Engineer: The target is a PKD domain-containing protein from Nocardioides, with this sequence: MALPFECMSVPTSLGANPSDLCAPPDPAAPVPVAAAAPGVPGVPGAPAAPAPPQVTSGLVAEALRRVPLPAAVIEVQPPNGRTLVNFDTNFFTAAGDLDRTITLLGQQVDLQISAASYTWVFGDGQSLQTTSPGAAYPQLDVTHRYLGAGEVEVRVDVTYTAQFSVEGGPFAPVPGSVTVAGGPEPLQVVEARPTLVG

The starting minibinder is: NSKNPPFDIDDMKLELDKKKKTLILSLPDEMDEDMKDYIRANMPNILPLSPKGPATITSKDPYSEDGFSKVRYTYVN

The two are predicted to dock like this:
Amino acid sequence: MALPFECMSVPTSLGANPSDLCAPPDPAAPVPVAAAAPGVPGVPGAPAAPAPPQVTSGLVAEALRRVPLPAAVIEVQPPNGRTLVNFDTNFFTAAGDLDRTITLLGQQVDLQISAASYTWVFGDGQSLQTTSPGAAYPQLDVTHRYLGAGEVEVRVDVTYTAQFSVEGGPFAPVPGSVTVAGGPEPLQVVEARPTLVG
Amino acid sequence: NSKNPPFDIDDMKLELDKKKKTLILSLPDEMDEDMKDYIRANMPNILPLSPKGPATITSKDPYSEDGFSKVRYTYVN
Repeated sequence: MALPFECMSVPTSLGANPSDLCAPPDPAAPVPVAAAAPGVPGVPGAPAAPAPPQVTSGLVAEALRRVPLPAAVIEVQPPNGRTLVNFDTNFFTAAGDLDRTITLLGQQVDLQISAASYTWVFGDGQSLQTTSPGAAYPQLDVTHRYLGAGEVEVRVDVTYTAQFSVEGGPFAPVPGSVTVAGGPEPLQVVEARPTLVG
Repeated sequence: NSKNPPFDIDDMKLELDKKKKTLILSLPDEMDEDMKDYIRANMPNILPLSPKGPATITSKDPYSEDGFSKVRYTYVN
């Protein structure tokens, strides 16, 4: 019974490093996929030896959902957790593209992970999806105007897509995407309270 | 580096005369000029609202006084 196939039939964590708990110690090096494994030696017409297991894009997609990706940090201007009612509050994040390396079926898989879109959750029931990570003042790329005073929680969720390379081979797309919820930040919305004169 | 100090909403002063329908915004002279421009551009959005919606600005008079960059807005509801 080929040991790599047994690991695929026992679902454990598909995290960044599926542990050797599923894969045996490798007392013999895995047969390289690029080298043709001969059939049973000396027996014409015998079934070929089982092919070594392959890292498929579907396996990588499942593993990507388990990769620990950082929760994006939402940046807010004005700073210090306070903004004004009816004021264009500016939002941005440094979250962007990432590189990760994981192990699947005993093989190194390099991931080029792209931030494809950003979903800004403004905490007042409104949200916005952009392809831009926003920008700090003065560019003001992503803004939101709050219409009522109160405290809200804001966050930005990032939707990632990826490409993968197995053992230094060519990159291929990972099907699907992964959305990582951002870290929530409290934001106090206050009314401008002018001093009355006259 | 080139980090500008963040805007602090407590550095801003607002004075409202409802009879004259004027609002005076005061910003410290030492505040970054681009930040002052940002605040001044957004200020019409925070003017006092009426049941009919936001006030309409009819004049905008910048001036300096006592270490502050000031703008006098006159409005109609």

Analyst: All the structures and binding outcomes here come from computation, and none has been measured.

Engineer: What does M35R, in the binder's helix, do?

Analyst: It is expected to leave affinity about the same, so the starting design remains the running best. M35 rests against target Y137 and hydrogen-bonds to it through the backbone. Arginine only grazes that ring, while binder N45 gains a backbone hydrogen bond to target N86, which may offset the loss.

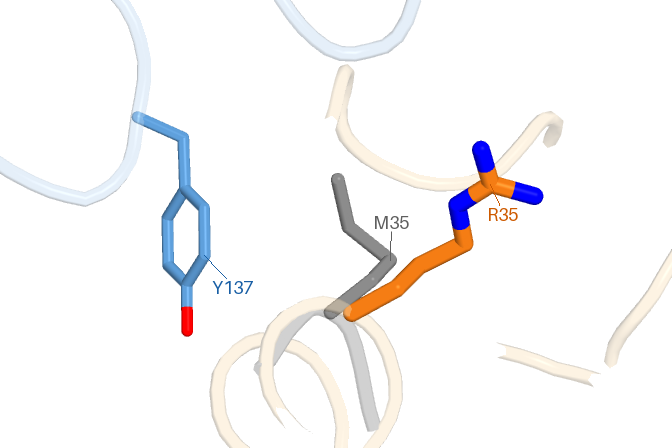
M35R beside target Y137, with the old side chain in gray, the new one in orange and the target in blue. These views use one predicted model apiece and draw its polar contacts as dashes; the text counts only contacts that most of the models share.

Engineer: And K18R, in a binder loop?

Analyst: Predicted affinity hardly moves, and the substitution is not kept. Arginine preserves the positive charge and lies against target L196, which lysine only brushes, but that closer contact appears to add little.

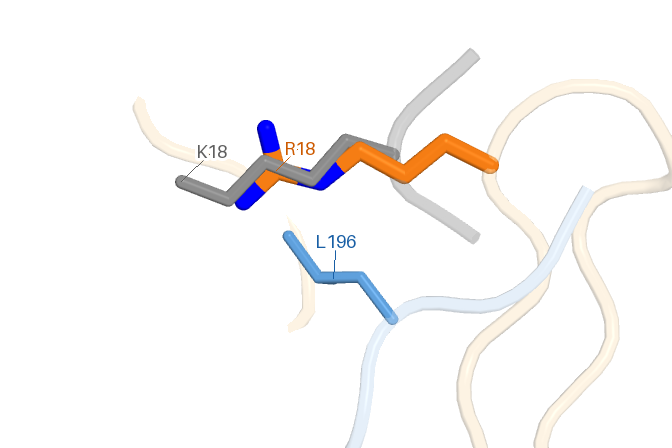
K18R with target L196.

Engineer: How does the helix mutant I46V fare?

Analyst: No real change in affinity is expected, so I46 stays. Isoleucine meets target N86 and F87. Valine, one carbon smaller, retains only F87, suggesting that the hydrophobic contact with the ring is the more useful part.

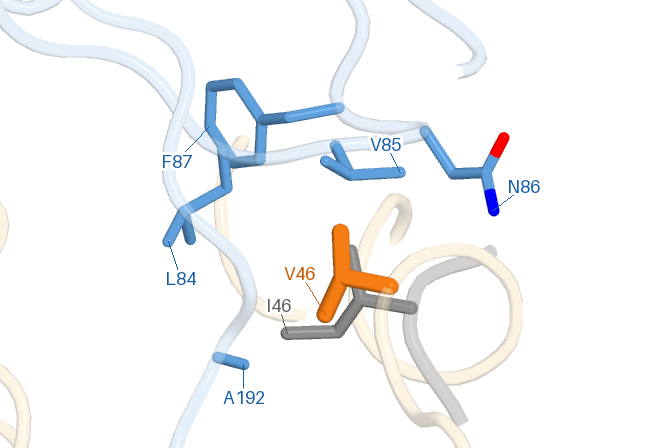
I46V among target L84, V85, N86, F87 and A192.

Engineer: What about D10A, in the loop before the binder's first strand?

Analyst: It is expected to enhance affinity and becomes the running best. D10 forms a salt bridge with target R82, whereas alanine has no lasting target contact. Binder N45 gains contact with target N86, and binder I9 loses target P78. These changes do not readily explain the gain, though a salt bridge can cost more in shedding water than it returns.

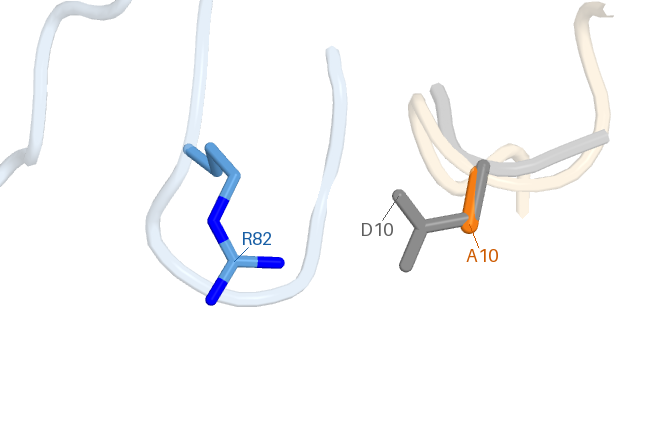
D10A with target R82.

Engineer: With D10A in place, what does N4L do near the binder's N-terminus?

Analyst: Affinity is predicted to hold steady, and the running best is unchanged. Asparagine only skims target Q77, and leucine finds no stable partner, so its hydrophobic surface seems to go unused.

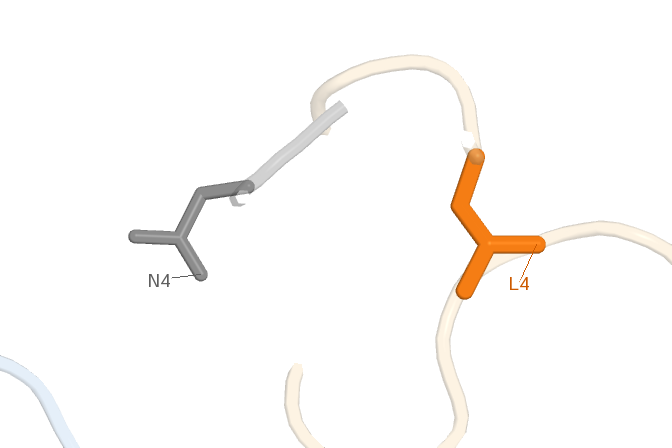
N4L, with the old binder overlaid on the new pose and no target residue near enough to draw.

Engineer: And S50I, in the helix?

Analyst: This mutant is expected to enhance affinity, so S50I joins D10A in the running best. The small, polar serine has no consistent target contact, but isoleucine reaches target A192 and P194. Covering those nonpolar residues with a branched hydrocarbon plausibly accounts for the gain. Elsewhere, binder I9 and L49 gain contacts with target P78 and N86 respectively, and binder N45 hydrogen-bonds to target D88, while binder F7 loses P78.

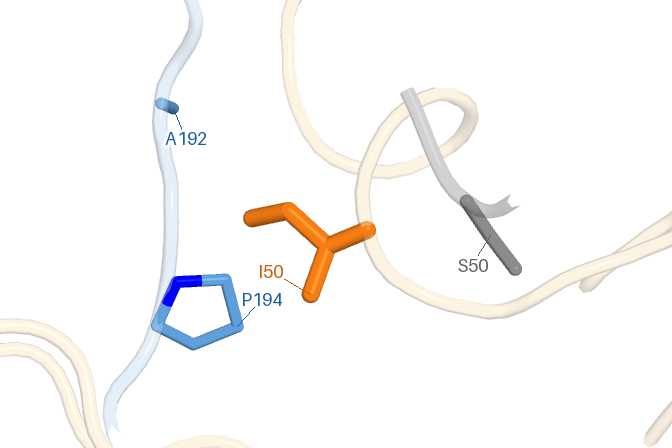
S50I with target A192 and P194.

Engineer: What happens next door with L49E?

Analyst: A large reduction in affinity is expected, so L49 stays. Leucine sits against target V85 and N86, and glutamate holds neither, probably because its charge favors water over a partly nonpolar surface. Binder L47 takes over from I50 at target P194. Binder D8 also loses target N80, and binder N45 loses its hydrogen bond to target R145.

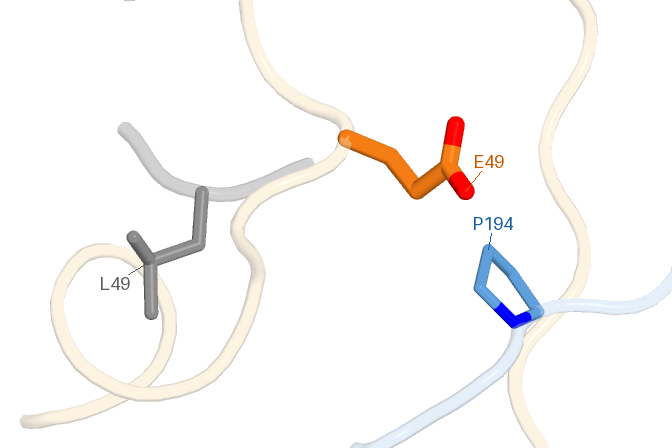
L49E with target P194, the old binder overlaid on the new pose.

Engineer: How about I9L+Y38F, changing loop and helix together?

Analyst: The pair is expected to reduce affinity and is dropped. Binder Y38 hydrogen-bonds to the target backbone at Q77, D88 and N90. Phenylalanine lacks the hydroxyl and loses those bonds, though its ring still meets target F87, Y137 and L140. Leucine at position 9 trades target F87 for T83, and binder M12 loses target L84. The missing hydroxyl is a plausible cause, but the two substitutions cannot be separated here.

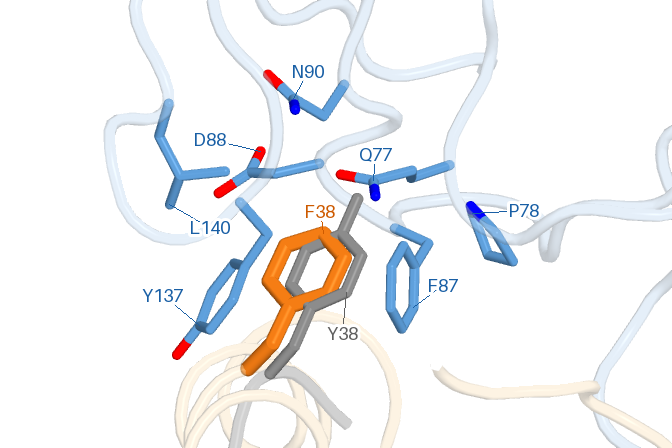
Y38F among target Q77, P78, F87, D88, N90, Y137 and L140.

Engineer: What does Y38R do alone?

Analyst: It is expected to reduce affinity sharply and is not kept. Arginine still reaches target Y137 and L140, but gives up Q77, F87 and the hydrogen bonds to the target backbone. A flexible, charged chain apparently cannot replace a rigid ring that holds a hydroxyl in position.

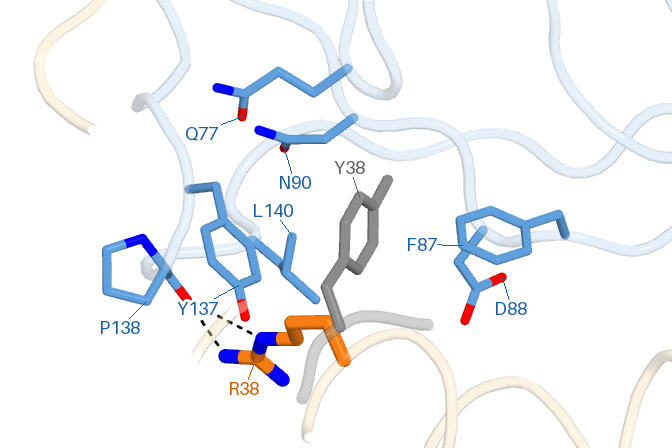
Y38R among target Q77, F87, D88, N90, Y137, P138 and L140.

Engineer: And Y38T?

Analyst: Reduced affinity is expected, so the running best stands. Of tyrosine's partners, threonine keeps only target L140. It has a hydroxyl too, but is probably too short to deliver it to the same backbone groups. Binder D34 and M35 pick up target P138 and Y137 respectively, which may soften the loss.

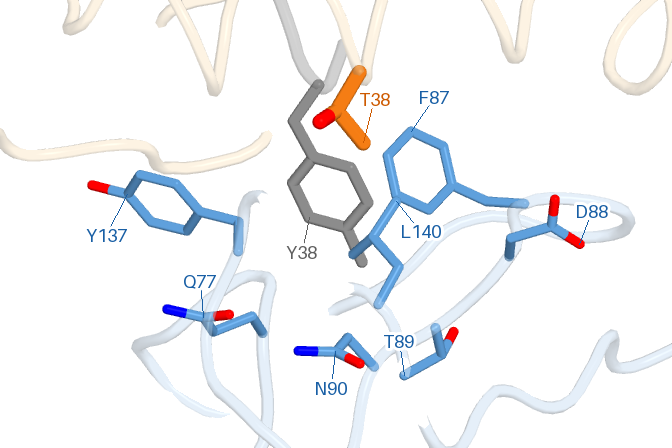
Y38T among target Q77, F87, D88, T89, N90, Y137 and L140.

Engineer: What about Y38N+N45S, both in the helix?

Analyst: Together they are expected to reduce affinity greatly, and neither is carried forward. Asparagine at 38 touches and hydrogen-bonds to target Y137, abandoning the rest of tyrosine's network. Serine at 45 bonds to target N86 but loses N45's hydrogen bonds to target D88 and R145. Both side chains become shorter and lose partners, so either could contribute.

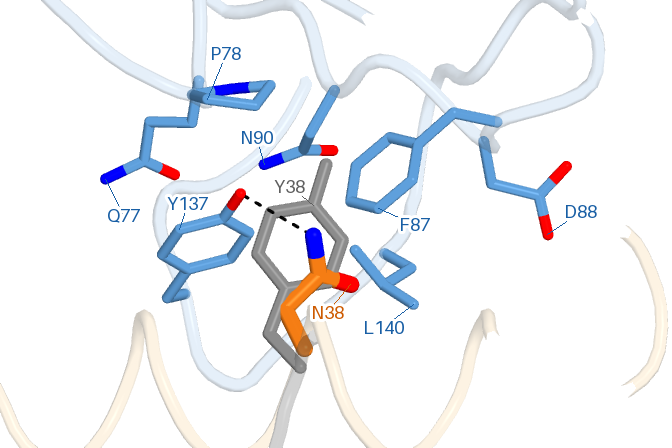
Y38N among target Q77, P78, F87, D88, N90, Y137 and L140.

Engineer: How does E15I+M35Q, in the first strand and the helix, compare?

Analyst: This mutant is expected to reduce affinity and is set aside. Isoleucine settles against target V197, where glutamate only brushes P194, T195 and V197. The more polar glutamine, however, nearly loses target P79, which M35 contacts in the running best. Binder P6 gains that proline, and binder D8 loses target N80. Neither substitution can be singled out.

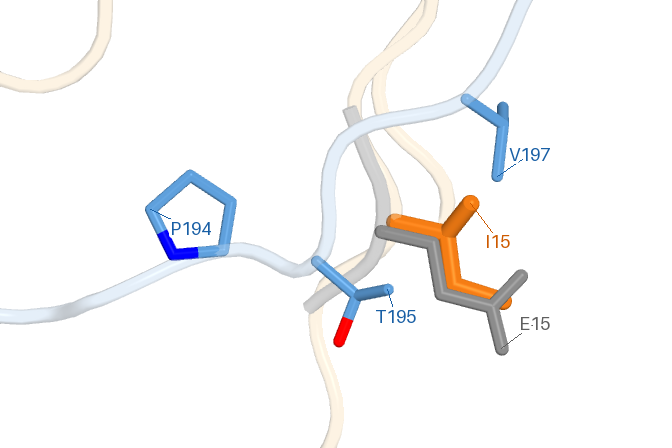
E15I with target P194, T195 and V197.

Engineer: And N42A, a helical turn beyond binder Y38?

Analyst: Expect a steep reduction in predicted affinity, so N42 stays. Asparagine lies against target F87 and D88 and hydrogen-bonds to the D88 backbone. Alanine keeps only the F87 contact, and binder Y38 also loses its bond to target Q77. The amide therefore seems to help secure this stretch of helix, and new contacts from binder F7 and I9 do not make up for it.

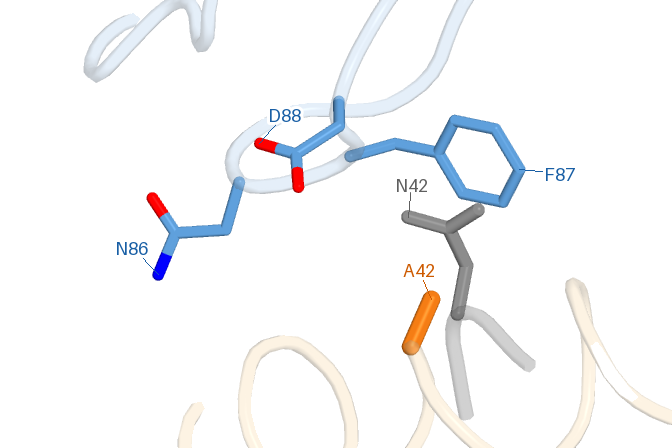
N42A with target N86, F87 and D88.

Engineer: What does M35V do?

Analyst: It is expected to reduce affinity, so methionine remains. Valine contacts target Y137 in place of P79, and binder L49 loses target V85. Valine's short, branched shape generally suits helices less well than methionine or arginine, which could explain why M35R is tolerated, although that comparison uses the starting design.

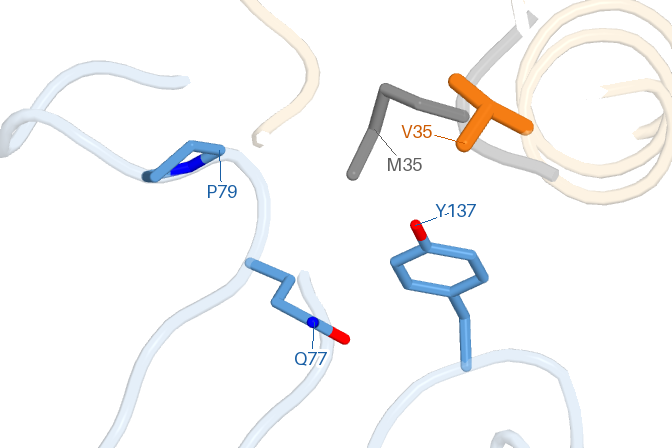
M35V with target Q77, P79 and Y137.

Engineer: And I39T, also in the helix?

Analyst: Expected affinity is essentially unchanged, as is the running best. Both side chains make only glancing contact with target F87, so the added polarity probably matters little to the interface.

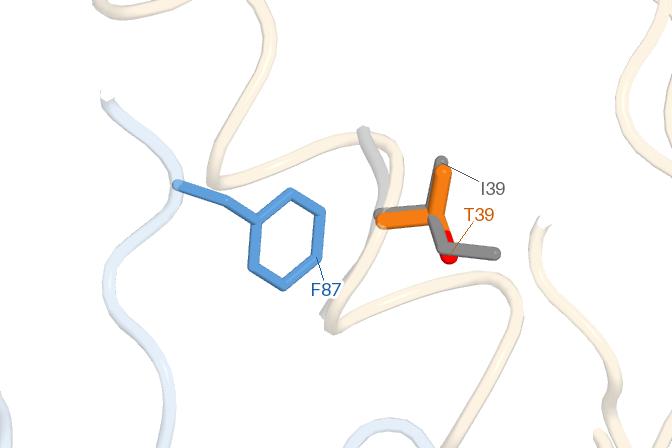
I39T with target F87.

Engineer: What about F7Q+P51L, in the N-terminal loop and the helix?

Analyst: The pair is expected to enhance affinity, and both enter the running best. F7 lightly touches target P79 and N80, and glutamine just grazes P79. Neither residue at 51 steadily engages the target. Elsewhere, binder I9 gains target T83 and binder I46 gains target L84, while binder N45 loses its bond to target D88. The benefit may be indirect, since replacing proline can relieve strain in a helix, but neither substitution is tested alone.

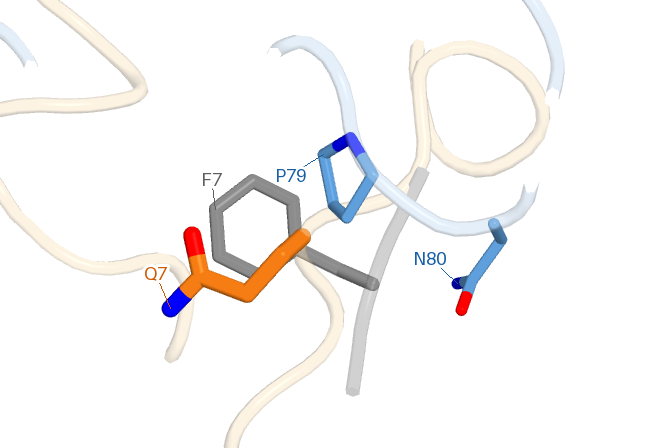
F7Q with target P79 and N80.

Engineer: How does Y38R fare on this background?

Analyst: It is again expected to reduce affinity, though less severely, and tyrosine stays. Arginine retains target Y137 and L140 but loses Q77, P78, F87 and the bonds to the target backbone. Binder I46 also comes away from target L84 and F87, suggesting that tyrosine helps seat the helix.

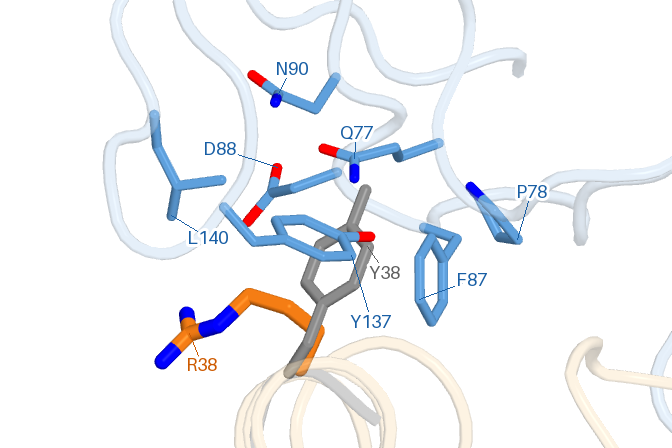
Y38R among target Q77, P78, F87, D88, N90, Y137 and L140.

Engineer: And D8E+L14E, in the N-terminal loop and first strand?

Analyst: This mutant is expected to reduce affinity drastically and is not kept. In the running best, D8 hydrogen-bonds to target N80, while L14 covers target P194 and pairs its backbone with target T195. The mutant cannot be placed reliably on the target, so its contacts are unknown. A charge beside the nonpolar proline could disrupt the strand pairing, but lengthening residue 8 may also matter.

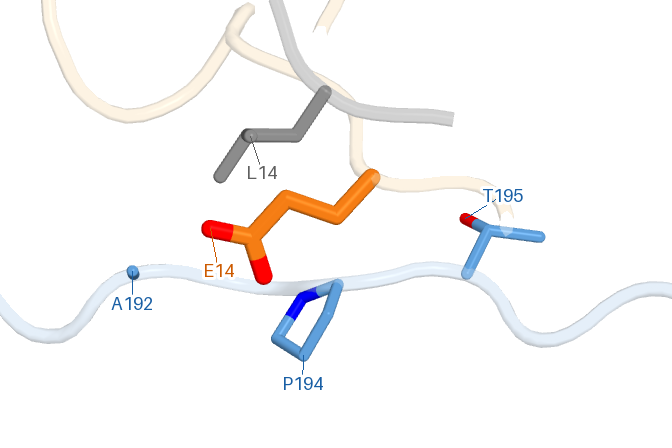
L14E with target A192, P194 and T195.

Engineer: Which design is best overall?

Analyst: The one carrying F7Q+D10A+S50I+P51L, a combination expected to enhance affinity greatly over the start. Its modelled interface is confident, and its sequence is: NSKNPPQDIADMKLELDKKKKTLILSLPDEMDEDMKDYIRANMPNILPLILKGPATITSKDPYSEDGFSKVRYTYVN

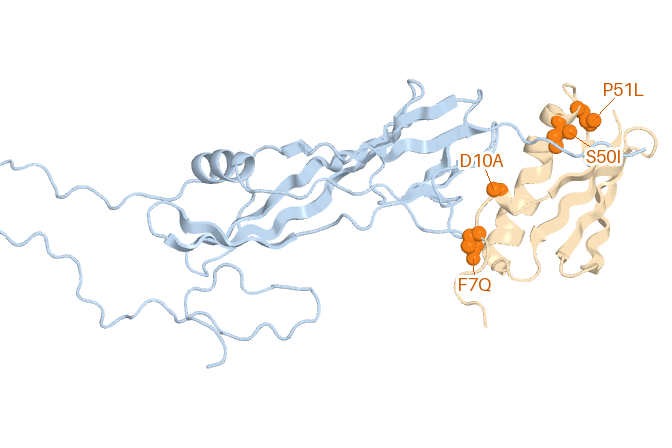
The whole final complex, with the target in pale blue, the binder in pale orange and side chains that differ from the start as orange spheres.

Engineer: What does this target want from a binder?

Analyst: The predictions favor a strand and a helix working together. On the strand, binder L14 and L16 pair with the target backbone at T195 and V197, with their nonpolar side chains against target P194 and L196. In the preceding loop, binder I9 and M12 cover target L84, and binder D8 bonds to target N80.

On the helix, they favor tyrosine at 38, with its ring against target F87, Y137 and L140 and its hydroxyl reaching the target backbone, and asparagine at 42 to bond with the backbone of target D88. Hydrophobic side chains suit position 46 against target F87, 49 against target V85, and 50 against target A192 and P194. Alanine is preferred to aspartate at 10 despite the lost salt bridge, and binder Q7 and L51 are favored as a pair.

The predictions argue against replacing binder Y38, removing the amide at 42, or placing glutamate at 49 or valine at 35. Glutamate at 14 is also suspect, though that evidence comes only from a double mutant.